Redesigning a minibinder against a MarR family regulator

The target was a MarR family winged helix-turn-helix transcriptional regulator from Erythrobacteraceae. The site combined a partly hydrophobic helical surface with neighboring strands and a loop that carried exposed arginines.

The target sequence: MSSNSSKSGLDDLSFLGRQAERLSDLIAEQTQALFAAAEVKIPVKSCSVMETLAACEPASASDLAAKLDRSHQIVMQKLPKLIELGFIERSADPADKRRFVLRVTPLGREQLTRLAQLTPQIAAAYRAIEAEIGPVHQQVMGMIAELESSGISERVARDKTPRN

The starting minibinder, 83 residues long: SSSFFGFMSSYLRYEIEELAQEYREKLKEIDDDDDEEIIQDLKDNYILEAMEIAMKFGDDDDDDEDFDSEEVFDYILEVLESL

Predicted starting complex, target first:
């Protein structure tokens, strides 16, 4: 009775999406705690914004979104916090004063330097896990590629009548 | 009783509506709706400027973390697109 764990239907393979979400949440929480301990104040989900801007500054928000291959709205939602934290600044475009460009501040660069020192440690931790349980990163990328090539609905329809 | 958060919302709302009106006037001065890049840059600048104002109001008399940036962001977008 007390050891019955078979009632967890959410562990079934049909709920893979829920387990992927749970994994994503665990990674975000533990990465945030690691950032806090290392005094990296860049929000975990905004690191790519900071890194990309540092590589292409000065840039408009539209240019930044294009380089990130992300929606303009998602980028716009992340910028205000980075500006408030003092990591990004706006300035008038010298070519057209009606426009503004974004740059990483000296404080933002200090933060990117700290992030760069932390990233290899995070990668090493994932490699240690993969040494024990297998190539998780490779398998996740493979799953994404399969679903982009042929989605779940198409695959369900194709296998409707197997003799298996 | 009236909450401090409600008072800040009223003053913030006025400031954002004033800013949005300034930007609507700037958008009208762009003669060509086909110039999407300049229009988008101007809207982006409004959004960032409005968010800077909103963060300033949250810092003056508030705890550091009672500011709901997603709710304020959605309001800022709504005001510019005008009802």
């Amino acid at each position: 009775m007390s050891s019955n764990s078979s009632k967890s239907g959410l562990d079934d393979l049909s709920f893979l999406g829920r387990q992927a979400e749970r994994l994503s949440d665990l990674i975000a929480e533990q990465t945030q705690a690691l950032f806090a301990a290392a005094e990296v104040k860049i929000p975990v989900k905004s690191c790519s914004v900071m890194e990309t801007l540092a590589a292409c500054e000065p840039a408009s928000a539209s240019d930044l979104a294009a380089k990130l291959d992300r929606s303009h709205q998602i980028v716009m939602q992340k910028l205000p916090k980075l500006i408030e934290l003092g990591f990004i600044e706006r300035s008038a475009d010298p070519a057209d004063k009606r426009r503004f460009v974004l740059r990483v501040t000296p404080l933002g660069r200090e933060q990117l330097t700290r992030l760069a020192q932390l990233t290899p440690q995070i990668a090493a931790a994932y490699r240690a896990i993969e040494a024990e349980i297998g190539p998780v990163h490779q398998q996740v990328m493979g799953m994404i590629a399969e679903l982009e090539s042929s989605g779940i609905s198409e695959r369900v329809a194709r296998d409707k009548t197997p003799r298996n | 009783s009236s909450s401090f958060f409600g008072f800040m919302s009223s003053y913030l709302r006025y400031e954002i509506e004033e800013l949005a009106q300034e930007y609507r006037e700037k958008l009208k001065e762009i003669d060509d709706d086909d110039d999407e890049e300049i229009i988008q840059d101007l809207k982006d600048n409004y959004i960032l400027e409005a968010m800077e104002i909103a963060m300033k109001f949250g810092d003056d008399d508030d705890d550091d973390e009672d500011f709901d940036s997603e709710e304020v962001f959605d309001y800022i977008l709504e005001v510019l697109e005008s009802l």

Every structure and every shift in binding described here came from computational prediction, and none was observed in an experiment.

The binder's second helix made most of the starting interface. Its Ile47, Leu48, Met51 and Met55 covered the target surface around Met76, Leu79, Pro80 and Ile83. Binder Glu37 and Asp41 formed salt bridges with target Arg99, and binder Glu52 formed one with target Arg90. From the third helix, Phe73 rested against target Met76 and Gln77. Each trial modified the best design so far, which I call the baseline.

The first trial put Leu48Met/Glu49His in the binder, which left predicted binding about as it was. Methionine kept leucine's contacts with target Met76, Leu79 and Arg90, but exchanged Pro80 and Ile83 for Leu102, perhaps an even trade. Histidine, like the glutamate before it, only grazed target Arg90. The starting design remained the baseline.

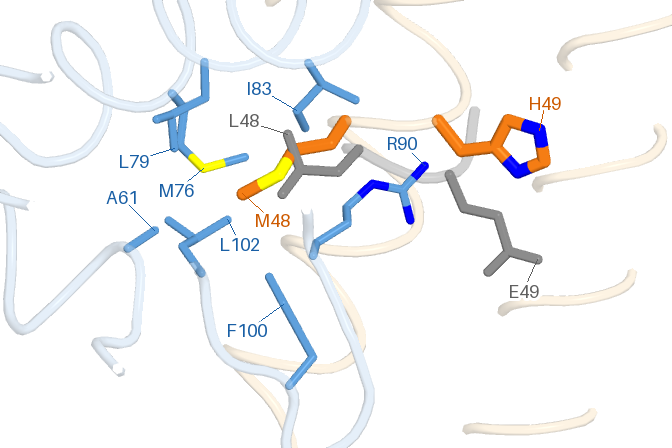
Leu48Met/Glu49His near target Met76, Leu79, Arg90 and Leu102, with old side chains in gray, new ones in orange and target residues in blue. The close-ups each come from a single predicted structure, whose polar contacts are dashed; the discussion ignores those that don't recur across predictions.

In the mutant Glu37Ala/Leu48Phe, modelled binding was diminished, and the pair was dropped. Alanine gave up the salt bridge to target Arg99, while also removing a negative charge near target Asp63. Phenylalanine touched the same residues as leucine. Elsewhere, binder Asp74 gained a hydrogen bond to target Gln73, and binder Asp44 lost its packing against target His72. Either the missing bridge or the bulkier ring could have been responsible.

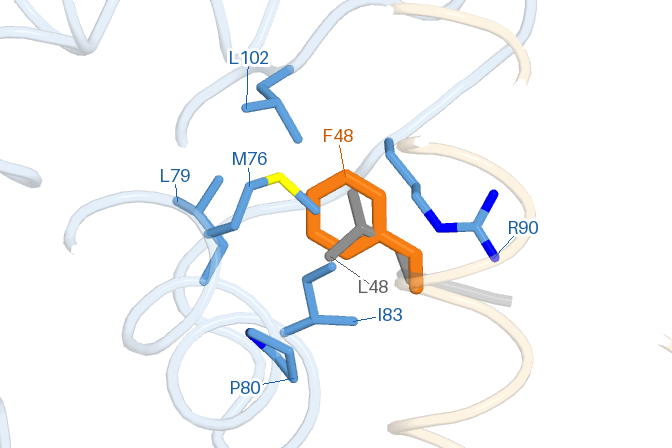
Leu48Phe among target Met76, Leu79, Pro80, Ile83 and Arg90.

The prediction for Glu37Tyr/Asp44Arg was that it weakened binding greatly. In the baseline, Glu37 paired with target Arg99 and Asp44 hydrogen-bonded to target His72. The variant could not be placed reliably, so its contacts were unknown. Removing two acids and adding a positive charge plausibly suited this arginine-bearing site poorly.

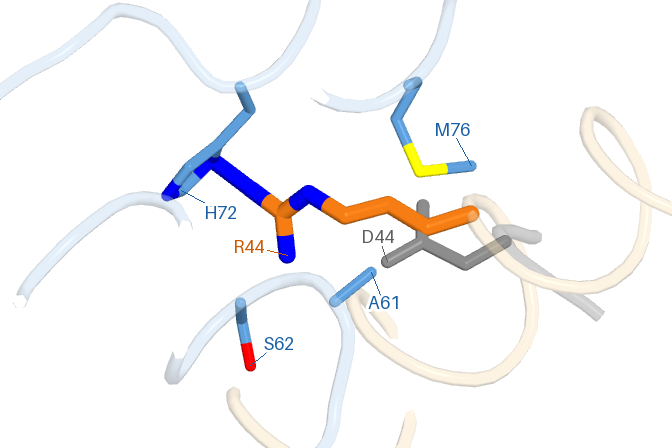
Asp44Arg beside target Ser62, His72 and Met76.

Next came Glu37Gln/Asp41Tyr, and the predicted call was sharply reduced binding. Again there was no trustworthy arrangement of the complex to inspect. Both original acids had paired with target Arg99, so I suspect that losing them together was costly, although the size of tyrosine may also have mattered.

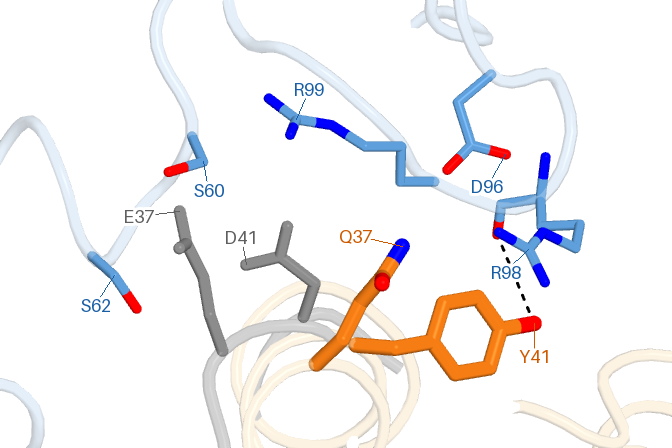
Glu37Gln/Asp41Tyr near target Asp96, Arg98 and Arg99.

The Gln40Asn/Asp44Gly variant was set against the baseline, and its computed binding was inferior. Asn40 settled against target His72, which glutamine had only brushed, and binder Leu48 picked up target Phe100. Glycine, however, lost aspartate's hydrogen bond and packing with that histidine. It also tends to destabilize helices, which offered another possible cause.

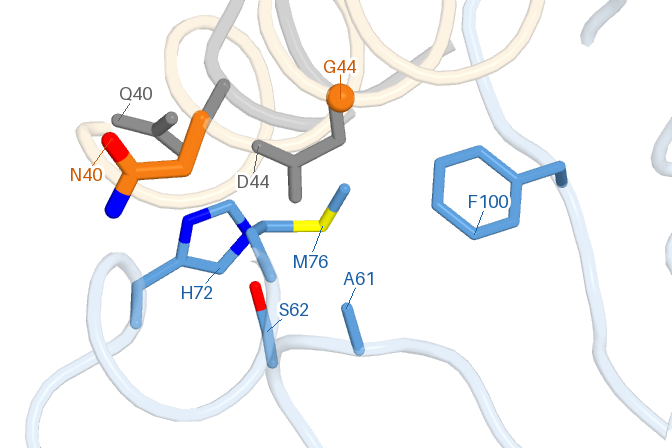
Gln40Asn/Asp44Gly with target His72, Met76 and Phe100.

Ile38Met/Phe73Met was flagged as probably tighter than the baseline in the prediction. Isoleucine had touched target Arg98, and Met38 reached Arg99 as well. Met73 kept phenylalanine's contacts with target Met76 and Gln77 and added Pro80. Long, flexible, nonpolar side chains may have followed these surfaces more closely, though neither change was tested alone. Both entered the baseline.

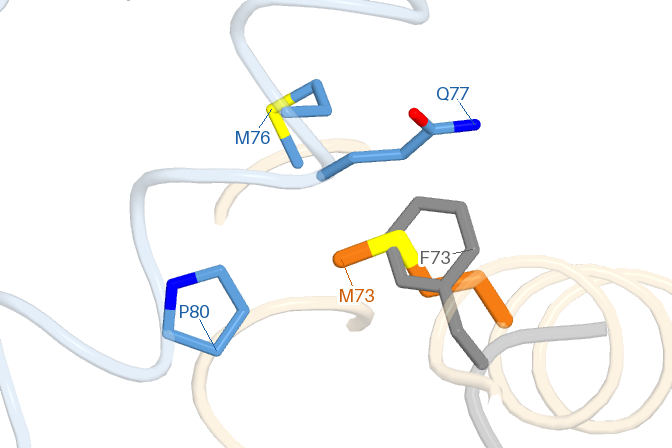
Phe73Met beside target Met76, Gln77 and Pro80.

Leu48Ile/Glu65Gln in the binder weakened predicted binding. Isoleucine held on to target Met76, Ile83 and Arg90 but lost Leu79 and Pro80, while Gln65 gave up a faint contact with target Lys81. Isoleucine branches closer to the backbone than leucine, and that shape probably covered the hydrophobic patch less well.

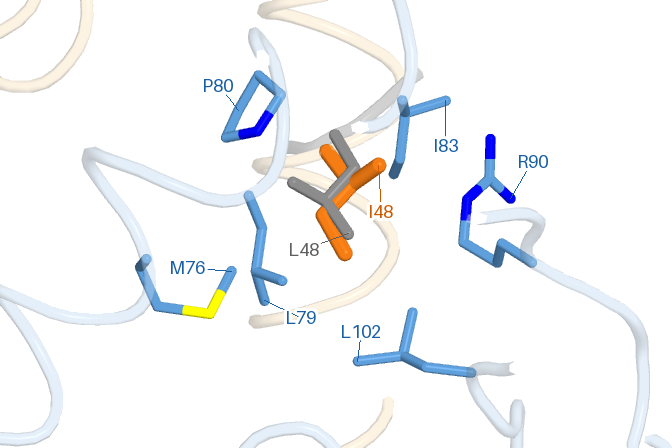
Leu48Ile among target Met76, Leu79, Pro80 and Ile83.

For the mutant Asp41Leu/Ser69Asn, computed binding was diminished. Leucine lay against target Arg99 but could not replace aspartate's salt bridge. Asn69 gained packing and a hydrogen bond to the backbone of target Gln77, where serine had made no lasting contact, and binder Glu37 no longer sat near target Asp63. Those gains apparently could not offset losing a polar group at position 41.

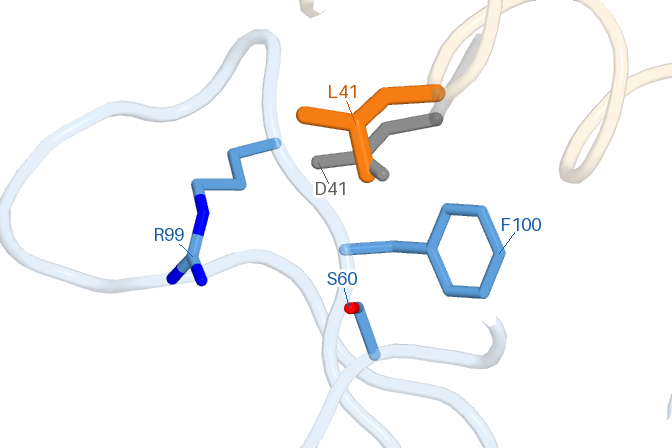
Asp41Leu near target Ser60, Arg99 and Phe100.

The expectation for Glu65Met/Met73Val was that it weakened binding. Neither new side chain held a contact with the target. Glu65 had only skimmed target Lys81, whereas Met73 had covered target Met76, Gln77 and Pro80, so valine's short reach seemed the likelier cause.

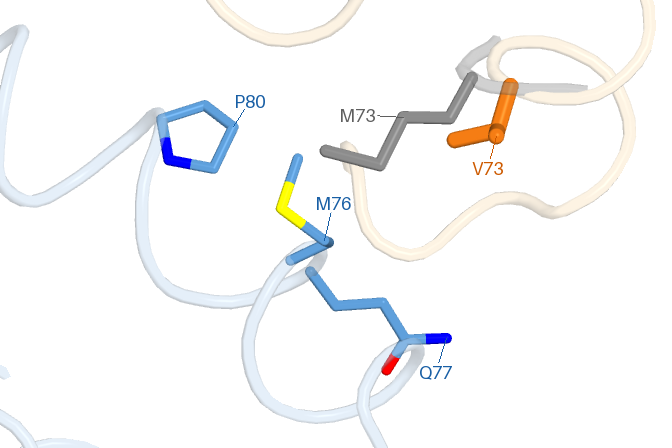
Met73Val with target Met76, Gln77 and Pro80.

Then came Glu49Asp/Leu80Tyr, and the predicted call was enhanced binding. Although shorter than glutamate, Asp49 turned a glancing contact with target Arg90 into a salt bridge, and binder Asn45 gained a backbone hydrogen bond to the same arginine. Binder Asp59 came near target Glu84, a pairing of like charges. Binder position 80 had no steady contact before or after, which pointed toward Asp49 without isolating it. Both changes were carried forward.

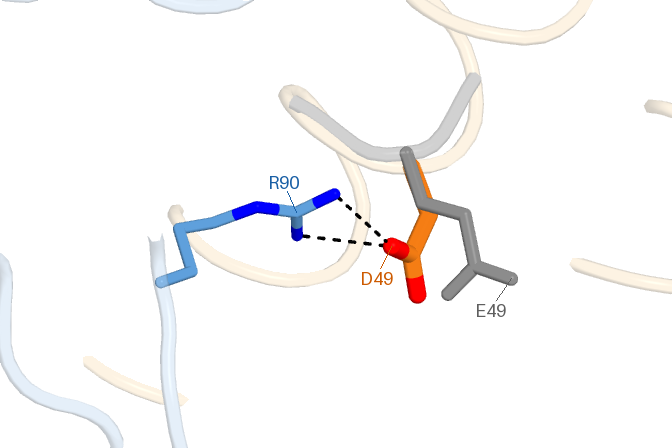
Glu49Asp beside target Arg90.

Set against this baseline, Asn45Ala/Met55Leu was inferior in modelled binding. Alanine retained the backbone hydrogen bond to target Arg90 and the contact with Phe100, but lost asparagine's other hydrogen bond to that arginine. Leucine stayed on target Pro80 and Glu84 while letting go of Lys81. This trial alone could not separate the two losses.

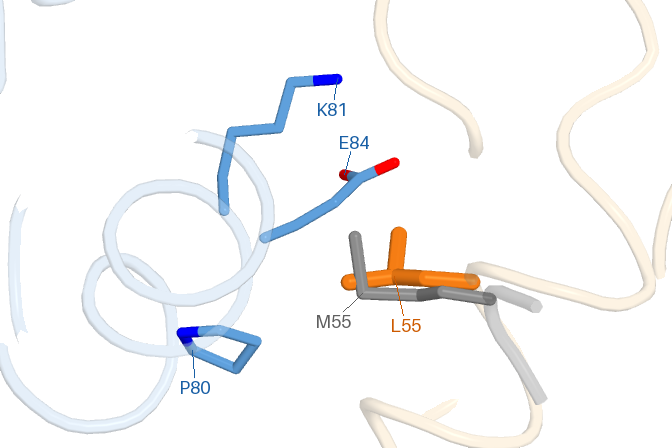
Met55Leu near target Pro80, Lys81 and Glu84.

Asp41Asn/Leu77Gln was flagged by the calculation as probably tighter than the baseline. Asn41 exchanged the salt bridge for packing against target Arg99 and Phe100 and a hydrogen bond to the Phe100 backbone. An amide can donate a hydrogen bond as well as accept one, which may have suited the exposed strand. Binder position 77 made no stable target contact in either form, and binder Asp59 no longer lay near target Glu84. The pair joined the baseline.

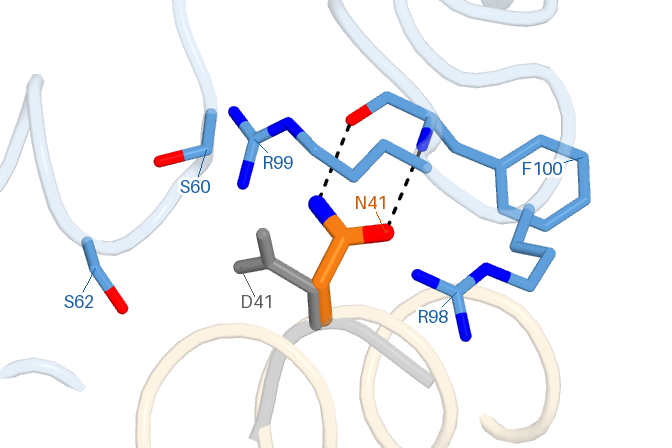
Asp41Asn with target Arg98, Arg99 and Phe100.

Putting Ile47Leu/Glu70Thr in the binder weakened computed binding. Leucine touched target Met76 just as isoleucine had, but threonine lost glutamate's contact with target Gln77. The unchanged binder Met73 also came away from target Met76, Gln77 and Pro80, and binder Asp59 again approached target Glu84. The pair seemed to have disturbed the seating of the third helix.

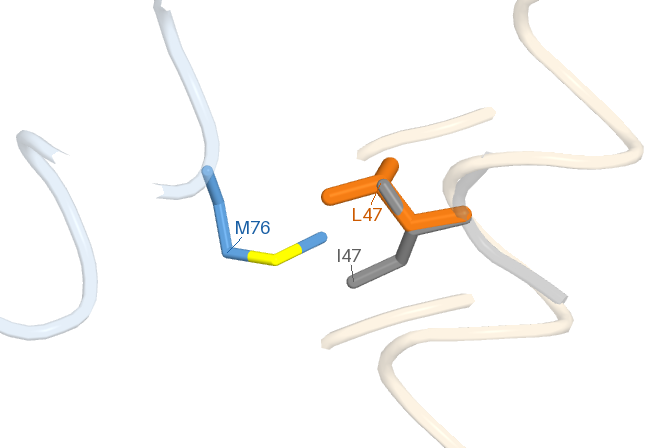
Ile47Leu beside target Met76.

In the mutant Met38Leu/Met55Leu, predicted binding was roughly preserved. Leu38 kept both target Arg98 and Arg99, Leu55 again lost target Lys81, and binder Glu37 lost its salt bridge. The baseline stayed, but this tolerance of Leu55 suggested that Asn45Ala had been the costly part of the earlier pair.

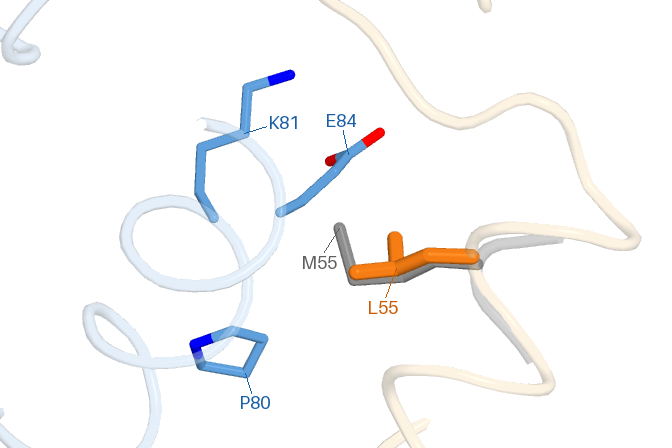
Met55Leu with target Pro80, Lys81 and Glu84.

The prediction for Met55Leu/Asp59Asn was that it left binding essentially unchanged. Leucine kept only target Pro80, losing Lys81 and Glu84. In the binder's loop, Asn59 made a hydrogen bond to target Glu84, where aspartate had held no steady contact. Gain and loss may have cancelled, and neither change was kept.

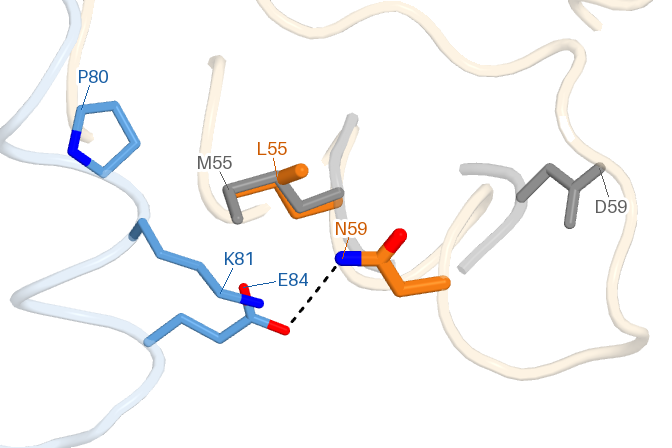
Met55Leu/Asp59Asn near target Pro80, Lys81 and Glu84.

Next was Asp49Asn/Met73Gln, and the predicted call was reduced binding. Asn49 offered target Arg90 a neutral hydrogen bond in place of a salt bridge. Binder Gln73, similar to methionine in length but polar, scarcely reached target Met76 and Gln77 and lost Pro80. Binder Glu70 also left target Gln77. Both the lost charge and the lost packing could have contributed.

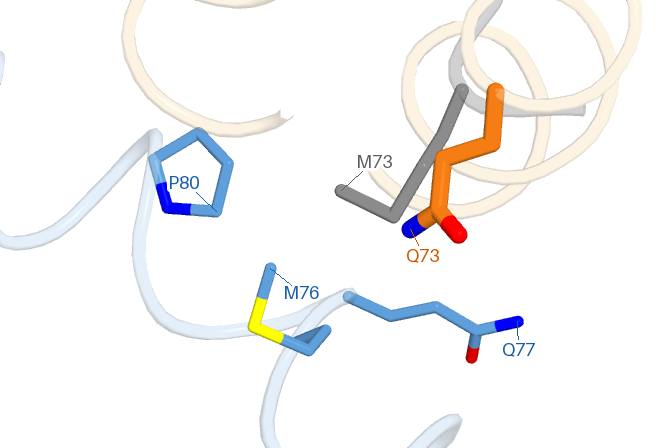
Met73Gln beside target Met76, Gln77 and Pro80.

The Gln40Ser/Glu70Tyr variant was compared with the baseline, and its modelled binding was inferior. Gln40 had by now been resting against target His72, and the shorter serine only grazed that residue and Ser62. Tyrosine lay against target Gln77 as glutamate had. The contacts pointed to position 40, though a cost from tyrosine could not be excluded.

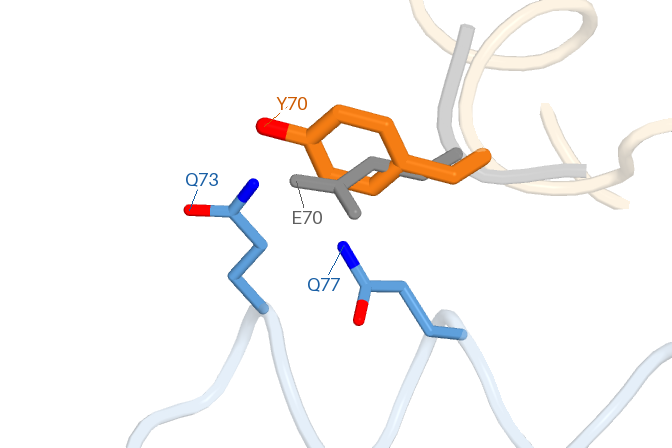
Glu70Tyr near target Gln73 and Gln77.

The best design overall carried Ile38Met/Asp41Asn/Glu49Asp/Phe73Met/Leu77Gln/Leu80Tyr. It was predicted to bind far better than the start, with a confidently modelled interface.

Its sequence: SSSFFGFMSSYLRYEIEELAQEYREKLKEIDDDDDEEMIQNLKDNYILDAMEIAMKFGDDDDDDEDFDSEEVMDYIQEVYESL

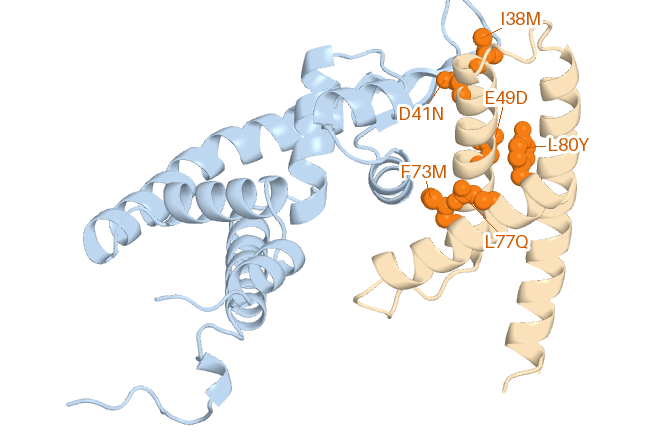
The final complex, with the target in pale blue, the binder in pale orange and side chains that differ from the start as orange spheres.

So what did this target want? The predictions favored a hydrophobic center on the binder's second helix, with Ile47, Leu48, Met51 and Met55 over the target helix that bore Met76 and Pro80. Leucine or methionine suited position 48, while variants with isoleucine or phenylalanine fared worse. Positions 38 and 55 also accepted either leucine or methionine. On the third helix, the favored arrangement had a flexible, nonpolar methionine at 73, with Glu70 against target Gln77.

Around that center, the predictions favored specific polar partners: binder Asn45, Asp49 and Glu52 for target Arg90, binder Gln40 and Asp44 for target His72, and binder Glu37 and Asn41 for target Arg99 and the Phe100 backbone. Because changes came in pairs, these individual preferences remained inferences. The things to avoid appeared to be short or polar residues at binder position 73, large hydrophobic ones at 41, very small ones at 40, 44 or 45, and above all replacing Glu37 together with a neighboring acid by neutral, bulky or positive residues.